Nanobody variants against the enamine deaminase RidA

The target is RidA, an enzyme that hydrolyses reactive enamine and imine intermediates of amino acid metabolism. The site is a largely helical surface bordered by loops, mixing charged and hydrophobic side chains.

Target sequence: MMPRKSIFPYKSSKPSGFSPGVIANNVLFISGQVPVNSEGVTVGIGSCLEQARQCFSNIDEILISAGGTMDDLTKITAFLVNAGDYDDYAKVRLELFPEGGPASSTVFISGLVSSDFLIEIEAFAVLGE

Starting nanobody, 120 residues: EVQLVESGGGLVQPGGSLTLSCAASGSDSPFDLMAWYRQAPGKKRELVAGISKDGNTGYMDSVKGRFTISRDNAKNSVYLQMNSLRAEDTAVYYCAARDVEGGIKFSYYWGQGTLVTVSS

Predicted starting complex, target first:
Amino acid sequence: MMPRKSIFPYKSSKPSGFSPGVIANNVLFISGQVPVNSEGVTVGIGSCLEQARQCFSNIDEILISAGGTMDDLTKITAFLVNAGDYDDYAKVRLELFPEGGPASSTVFISGLVSSDFLIEIEAFAVLGE
Amino acid sequence: EVQLVESGGGLVQPGGSLTLSCAASGSDSPFDLMAWYRQAPGKKRELVAGISKDGNTGYMDSVKGRFTISRDNAKNSVYLQMNSLRAEDTAVYYCAARDVEGGIKFSYYWGQGTLVTVSS
């Protein structure tokens, strides 16, 4: 058995040099998701709220492709470009996980790979049987 | 209450064909994603094919070209046409649906499964 298994969303472009998700020993490692939809279009430009929702939707697609759900998330890390966007991100996080949720880190950074991206979210999940 | 009910499984010889059907009840609108998963004994459940509300499809590599997923949004139903069946396709096949409420609430629904056995 190979030490890792790449996970591609059922409707995804072929990546170069990385996998959207990787499973090893029931742990799903989810590459940082940016607010780009399945058609390659950046959504929610100027809106961290909408961008956070898209990032989590992308995470969900990877989870589903690996046989999991959002309830399997154990750790998330959010990278925000603007400190003023934290409340929008936190609102989305609370709406998704109103009774708890994964362990969480939130950090402010100088920039992401596109100036249109206000947020990127990476995650880990532990999958059940 | 949402319920998914699969049908169409059975015993088939290698090279044969089957059509799986799944009818959803308890929802007034089409799901944003419907899919077929399968699970062979001792193995993890794996995604076989998915289809969005808009008709965009995706397939696992080993079934591409042999299986076709389709859906009928008016009937809230999803289908899997399986051609050129092989022994490795033997598994319990599960219908799944995902709905996203208000852009943020993910709801997942699973059927009970239908057995497909490919054996001579």

Numbering is sequential along each chain and follows no antibody scheme. Nothing here is measured: structures and outcomes alike are computational predictions.

In the starting model, the binder's CDR3 lays Arg98, Ile104, Phe106 and Tyr108 along the target helix that carries Arg53, Asp60 and Glu61. Binder Leu33, Leu47 and Asn56 meet the target loop bearing Tyr10 and Lys11, while framework Tyr37 and Lys44 add hydrogen bonds. Each variant is made from the best design so far, called the reference, and compared with it.

1. Y108P, in CDR3, scores below the starting design. The tyrosine hydrogen-bonds to target Asp60 and the backbone of Met70, and rests against Asp60, Ile64 and Thr69. Proline can make neither bond and restricts the backbone, which may explain why the variant cannot be placed reliably on the target.

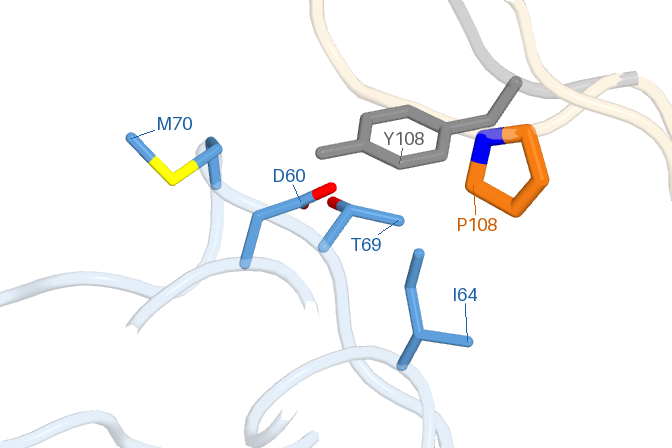
Y108P overlaid on the reference pose near target Asp60, Ile64, Thr69 and Met70, with the old side chain gray, the new one orange and target residues blue. The close-ups each come from a single predicted structure, whose polar contacts are dashed; the discussion ignores those that don't recur across predictions.

2. I51V, in CDR2, is expected to help and becomes the reference. Isoleucine has no consistent target contact, and valine only grazes Tyr10. Farther off, binder Ile104 exchanges its contact with target Glu95 for Val92 and Leu96. Those greasier partners may contribute, though the local contacts do not explain the gain.

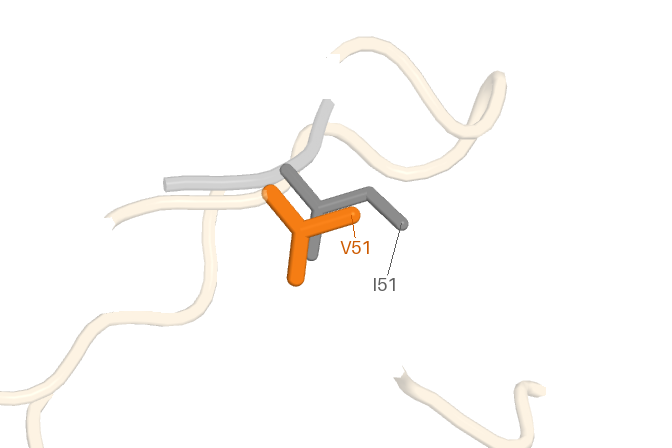
I51V, with no target residue near enough to be drawn.

3. G102W+F106K scores far below the reference. In CDR3, Gly102 brushes target Arg53, while Phe106 lies against Ser57, Asp60, Met70 and Leu96. The variant has no dependable bound model. A charge beside Met70 and Leu96 could be costly, as could a bulky tryptophan in the loop, but the two effects cannot be separated.

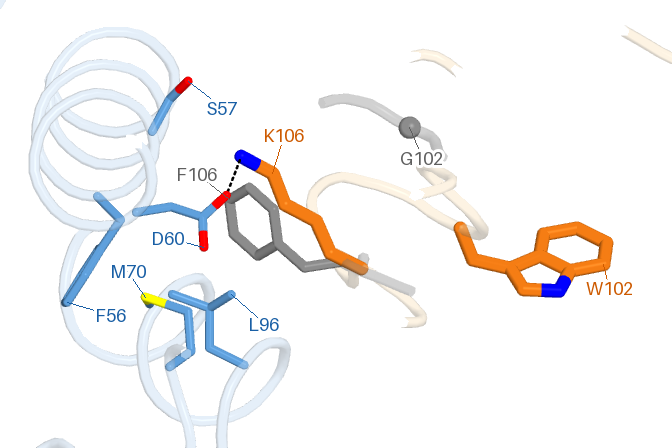
G102W+F106K with target Phe56, Ser57, Asp60, Met70 and Leu96.

4. G58Y, in CDR2, is expected to hurt. The glycine sits just within reach of target Tyr10, and with tyrosine in its place the binder's position becomes uncertain. A large ring is probably hard to accommodate beside that loop.

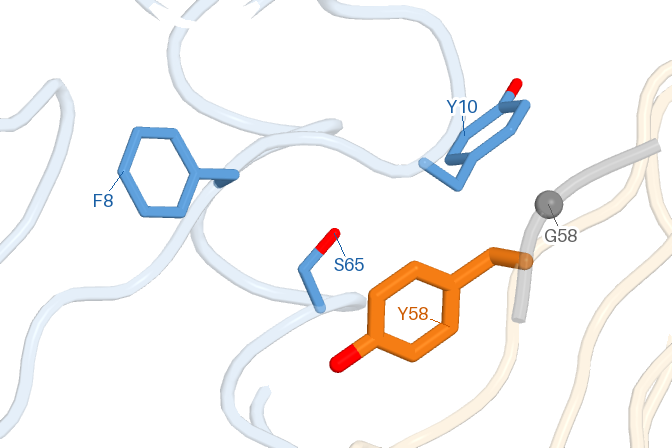
G58Y with target Phe8, Tyr10 and Ser65.

5. N56E+I104V scores above the reference, and both substitutions are carried forward. In CDR2, Asn56 only skims target Tyr10 and Lys11, whereas Glu56 lies along Lys11 and forms a salt bridge with it. In CDR3, Val104 keeps target Arg53 and Leu96 and trades Val92 for Glu95. The new charge pair is an attractive explanation, but neither substitution is tested alone.

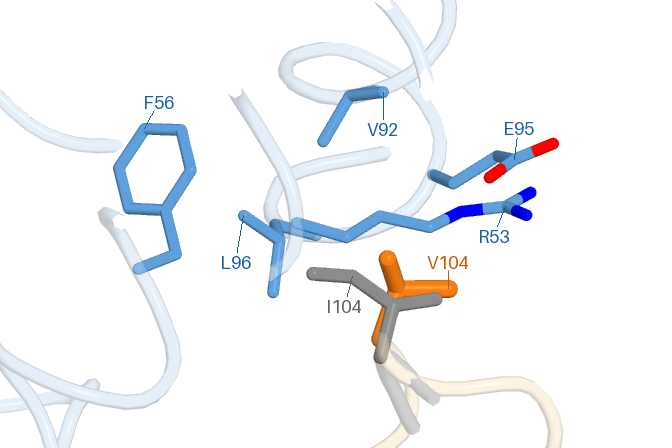
I104V with target Arg53, Phe56, Val92, Glu95 and Leu96.

6. F106D falls far below the reference. The phenyl ring covers target Asp60, Met70 and Leu96, and with aspartate no convincing complex emerges. The likely cost is twofold: hydrophobic packing is removed, and a negative charge is brought toward Asp60.

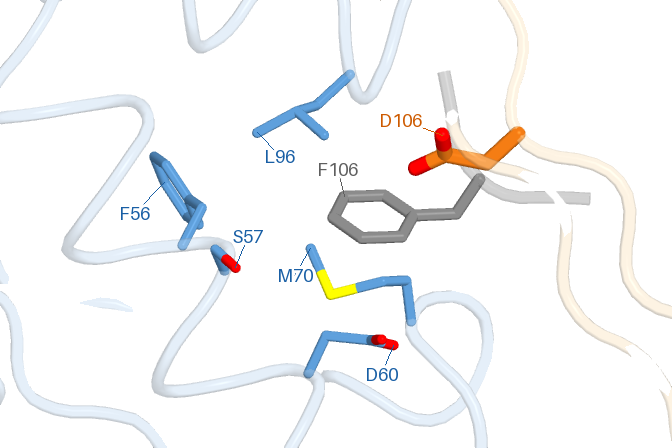
F106D overlaid on the reference pose, with target Phe56, Ser57, Asp60, Met70 and Leu96.

7. D28T scores about level with the reference and is not kept. Neither aspartate nor threonine at this CDR1 position holds a contact with the target, so removing the charge appears to matter little.

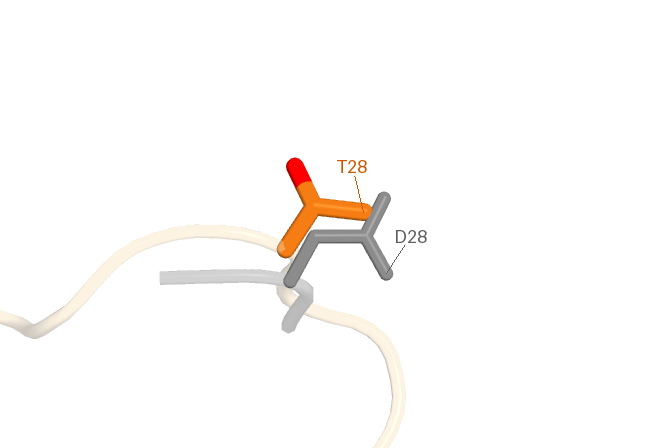
D28T, with no target residue close enough to show.

8. V51L+Y108R is expected to hurt greatly. Val51 has only a glancing contact with target Tyr10, but Tyr108 hydrogen-bonds to Asp60 and the Met70 backbone and leans on Thr69. Arginine might in principle pair with Asp60, yet the variant finds no reliable placement. Loss of the tyrosine is a plausible cause, although the leucine may contribute.

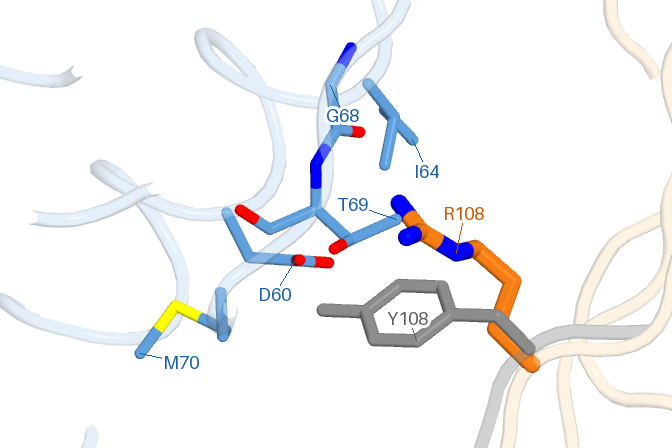
Y108R overlaid on the reference pose, with target Asp60, Ile64, Gly68, Thr69 and Met70.

9. With R98S, the design scores below the reference. Arg98, at the base of CDR3, forms salt bridges with target Asp60 and Glu61, while the short, neutral serine makes no lasting contact. Binder Glu56 also loses its packing against target Lys11. Leaving the acidic pair without its positive partner probably accounts for the drop.

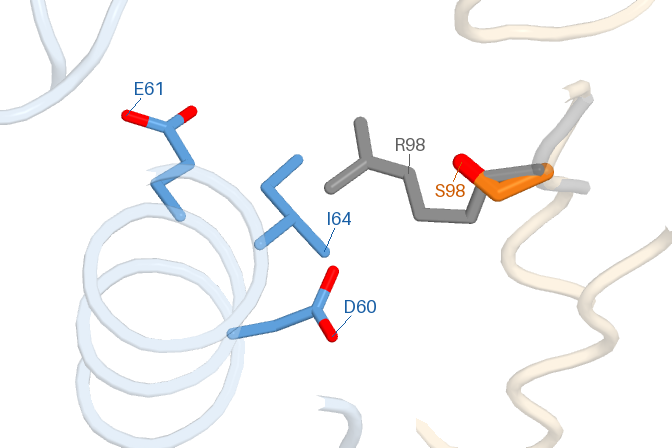
R98S with target Asp60, Glu61 and Ile64.

10. G58H is expected to hurt. Histidine packs against target Tyr10, which glycine hardly reaches, but binder Leu47 loses its own contact with that ring. Binder Asp32 also ends up near the like charge of target Glu61. The added bulk seems to disturb the surrounding fit, in keeping with the result for tyrosine here.

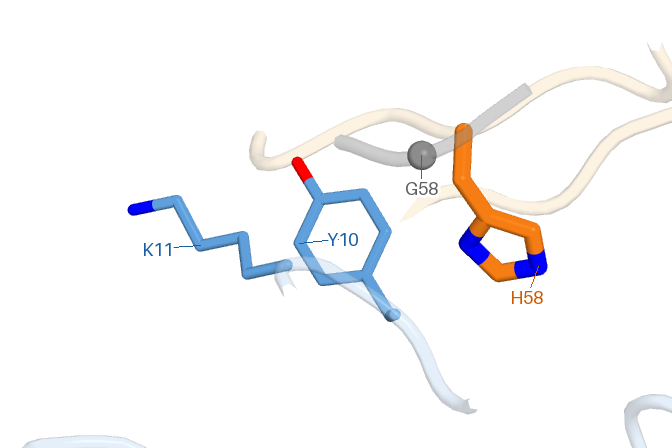
G58H with target Tyr10 and Lys11.

11. S52F+E56D, both in CDR2, scores far below the reference. Ser52 lightly touches target Tyr10 and Glu56 pairs with Lys11, whereas the variant's bound arrangement is unresolved. Phenylalanine may crowd the target loop, and aspartate may be too short for the salt bridge, but neither effect is isolated.

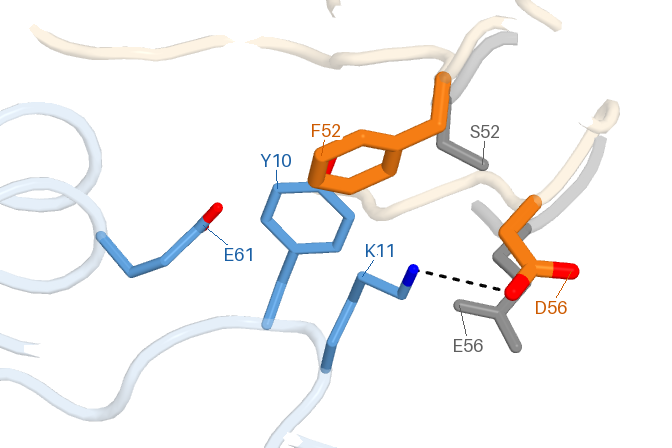
S52F+E56D with target Tyr10, Lys11 and Glu61.

12. F106Y scores above the reference and replaces it. Tyrosine sits against the same target residues as phenylalanine: Asp60, Met70 and Leu96. An aromatic ring with a polar tip may suit this partly charged patch, but no new hydrogen bond appears, so the contacts leave the gain unexplained.

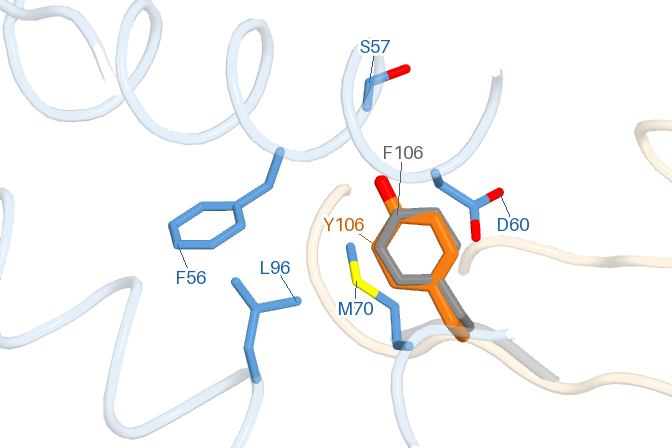
F106Y with target Phe56, Ser57, Asp60, Met70 and Leu96.

13. S52V+G102I is expected to hurt severely. Val52 packs against target Tyr10 and Lys11, where serine only brushes Tyr10, and Ile102 grazes Arg53 just as glycine does. Meanwhile, binder Tyr108 loses packing against target Met70. Either branched side chain could strain its loop, though these modest contact changes do not account for so large a drop.

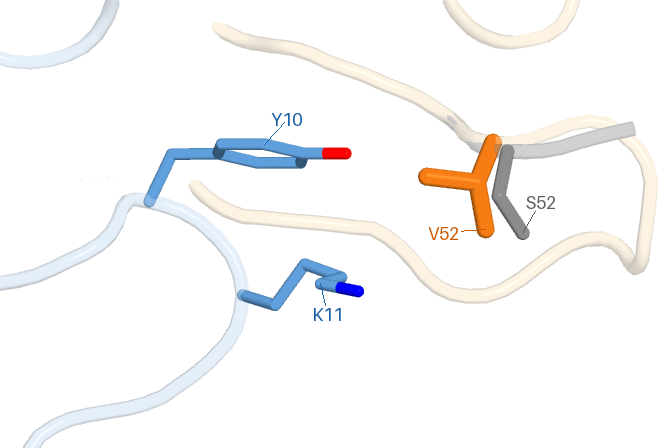
S52V with target Tyr10 and Lys11.

14. G103Q+Y106I lands far below the reference. Gly103 makes marginal contact with target Arg53, and Tyr106 covers Asp60, Met70 and Leu96. The variant yields no trustworthy complex. Isoleucine is hydrophobic but may be a poor substitute for a flat ring, and CDR3 may also need the flexibility of glycine.

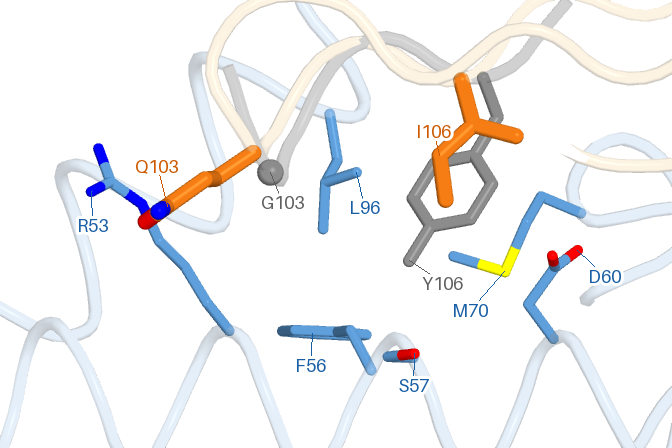
G103Q+Y106I with target Arg53, Phe56, Ser57, Asp60, Met70 and Leu96.

15. G50T+Y106G also scores far below the reference. Gly50, in CDR2, scarcely meets target Tyr10, while glycine at 106 removes the whole side chain lying on Asp60, Met70 and Leu96. The binder's placement is again uncertain. The missing ring is a likely factor, but crowding by threonine cannot be excluded.

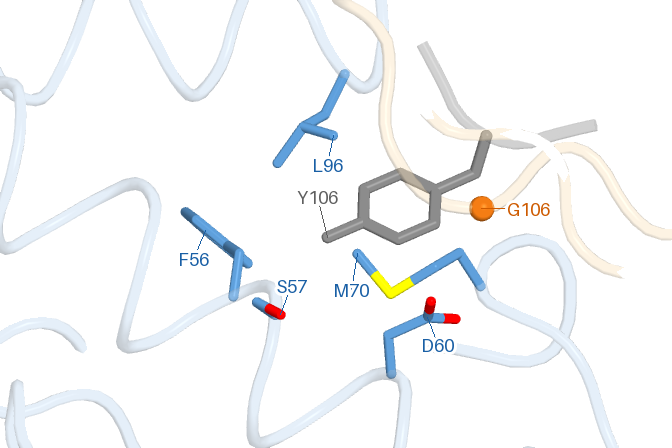
Y106G with target Phe56, Ser57, Asp60, Met70 and Leu96.

16. R98Y is expected to hurt badly. Tyrosine cannot replace the arginine's salt bridges to target Asp60 and Glu61, and no well-defined complex results. Serine also removes the charge but costs less, which suggests that the rigid ring adds a steric penalty.

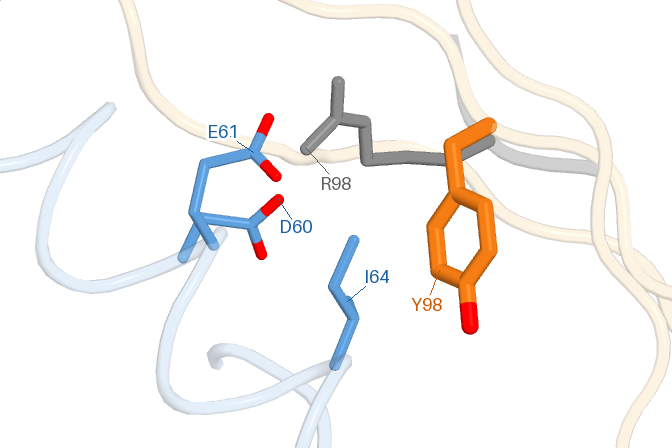
R98Y overlaid on the reference pose, with target Asp60, Glu61 and Ile64.

The best design is variant 12, which carries I51V+N56E+I104V+F106Y. It scores far above the start, and its interface is predicted with moderate confidence.

Final sequence: EVQLVESGGGLVQPGGSLTLSCAASGSDSPFDLMAWYRQAPGKKRELVAGVSKDGETGYMDSVKGRFTISRDNAKNSVYLQMNSLRAEDTAVYYCAARDVEGGVKYSYYWGQGTLVTVSS

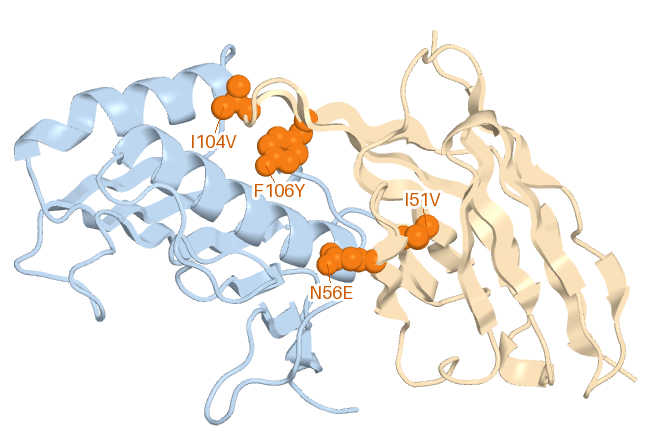
The final complex, with the target pale blue, the binder pale orange and the side chains that differ from the start as orange spheres.

The predictions favor a binder whose CDR3 is organized around target Asp60. That means arginine at 98 to pair with Asp60 and Glu61, an aromatic ring at 106, preferably tyrosine, over Met70 and Leu96, and tyrosine at 108 to hydrogen-bond with Asp60 and the Met70 backbone. Valine is preferred to isoleucine at binder position 51. Glutamate at 56, facing target Lys11, and valine at 104, against target Arg53, Glu95 and Leu96, are favored as a pair, even though Glu56 lies near the like charge of target Glu39.

Other modelled contacts support this core but are not varied. Binder Leu33 and Leu47 rest on target Tyr10, Lys44 hydrogen-bonds to target Asn26, and Tyr37 and Arg45 bond to the target backbone at Ileu64 and Gly67, respectively.

The predictions argue against losing the charge at binder position 98, removing the rings at 106 or 108, placing an acid at 106, or adding a ring at 58. Keeping Gly50, Ser52, Gly102 and Gly103 small also looks prudent, although each is enlarged only alongside another substitution.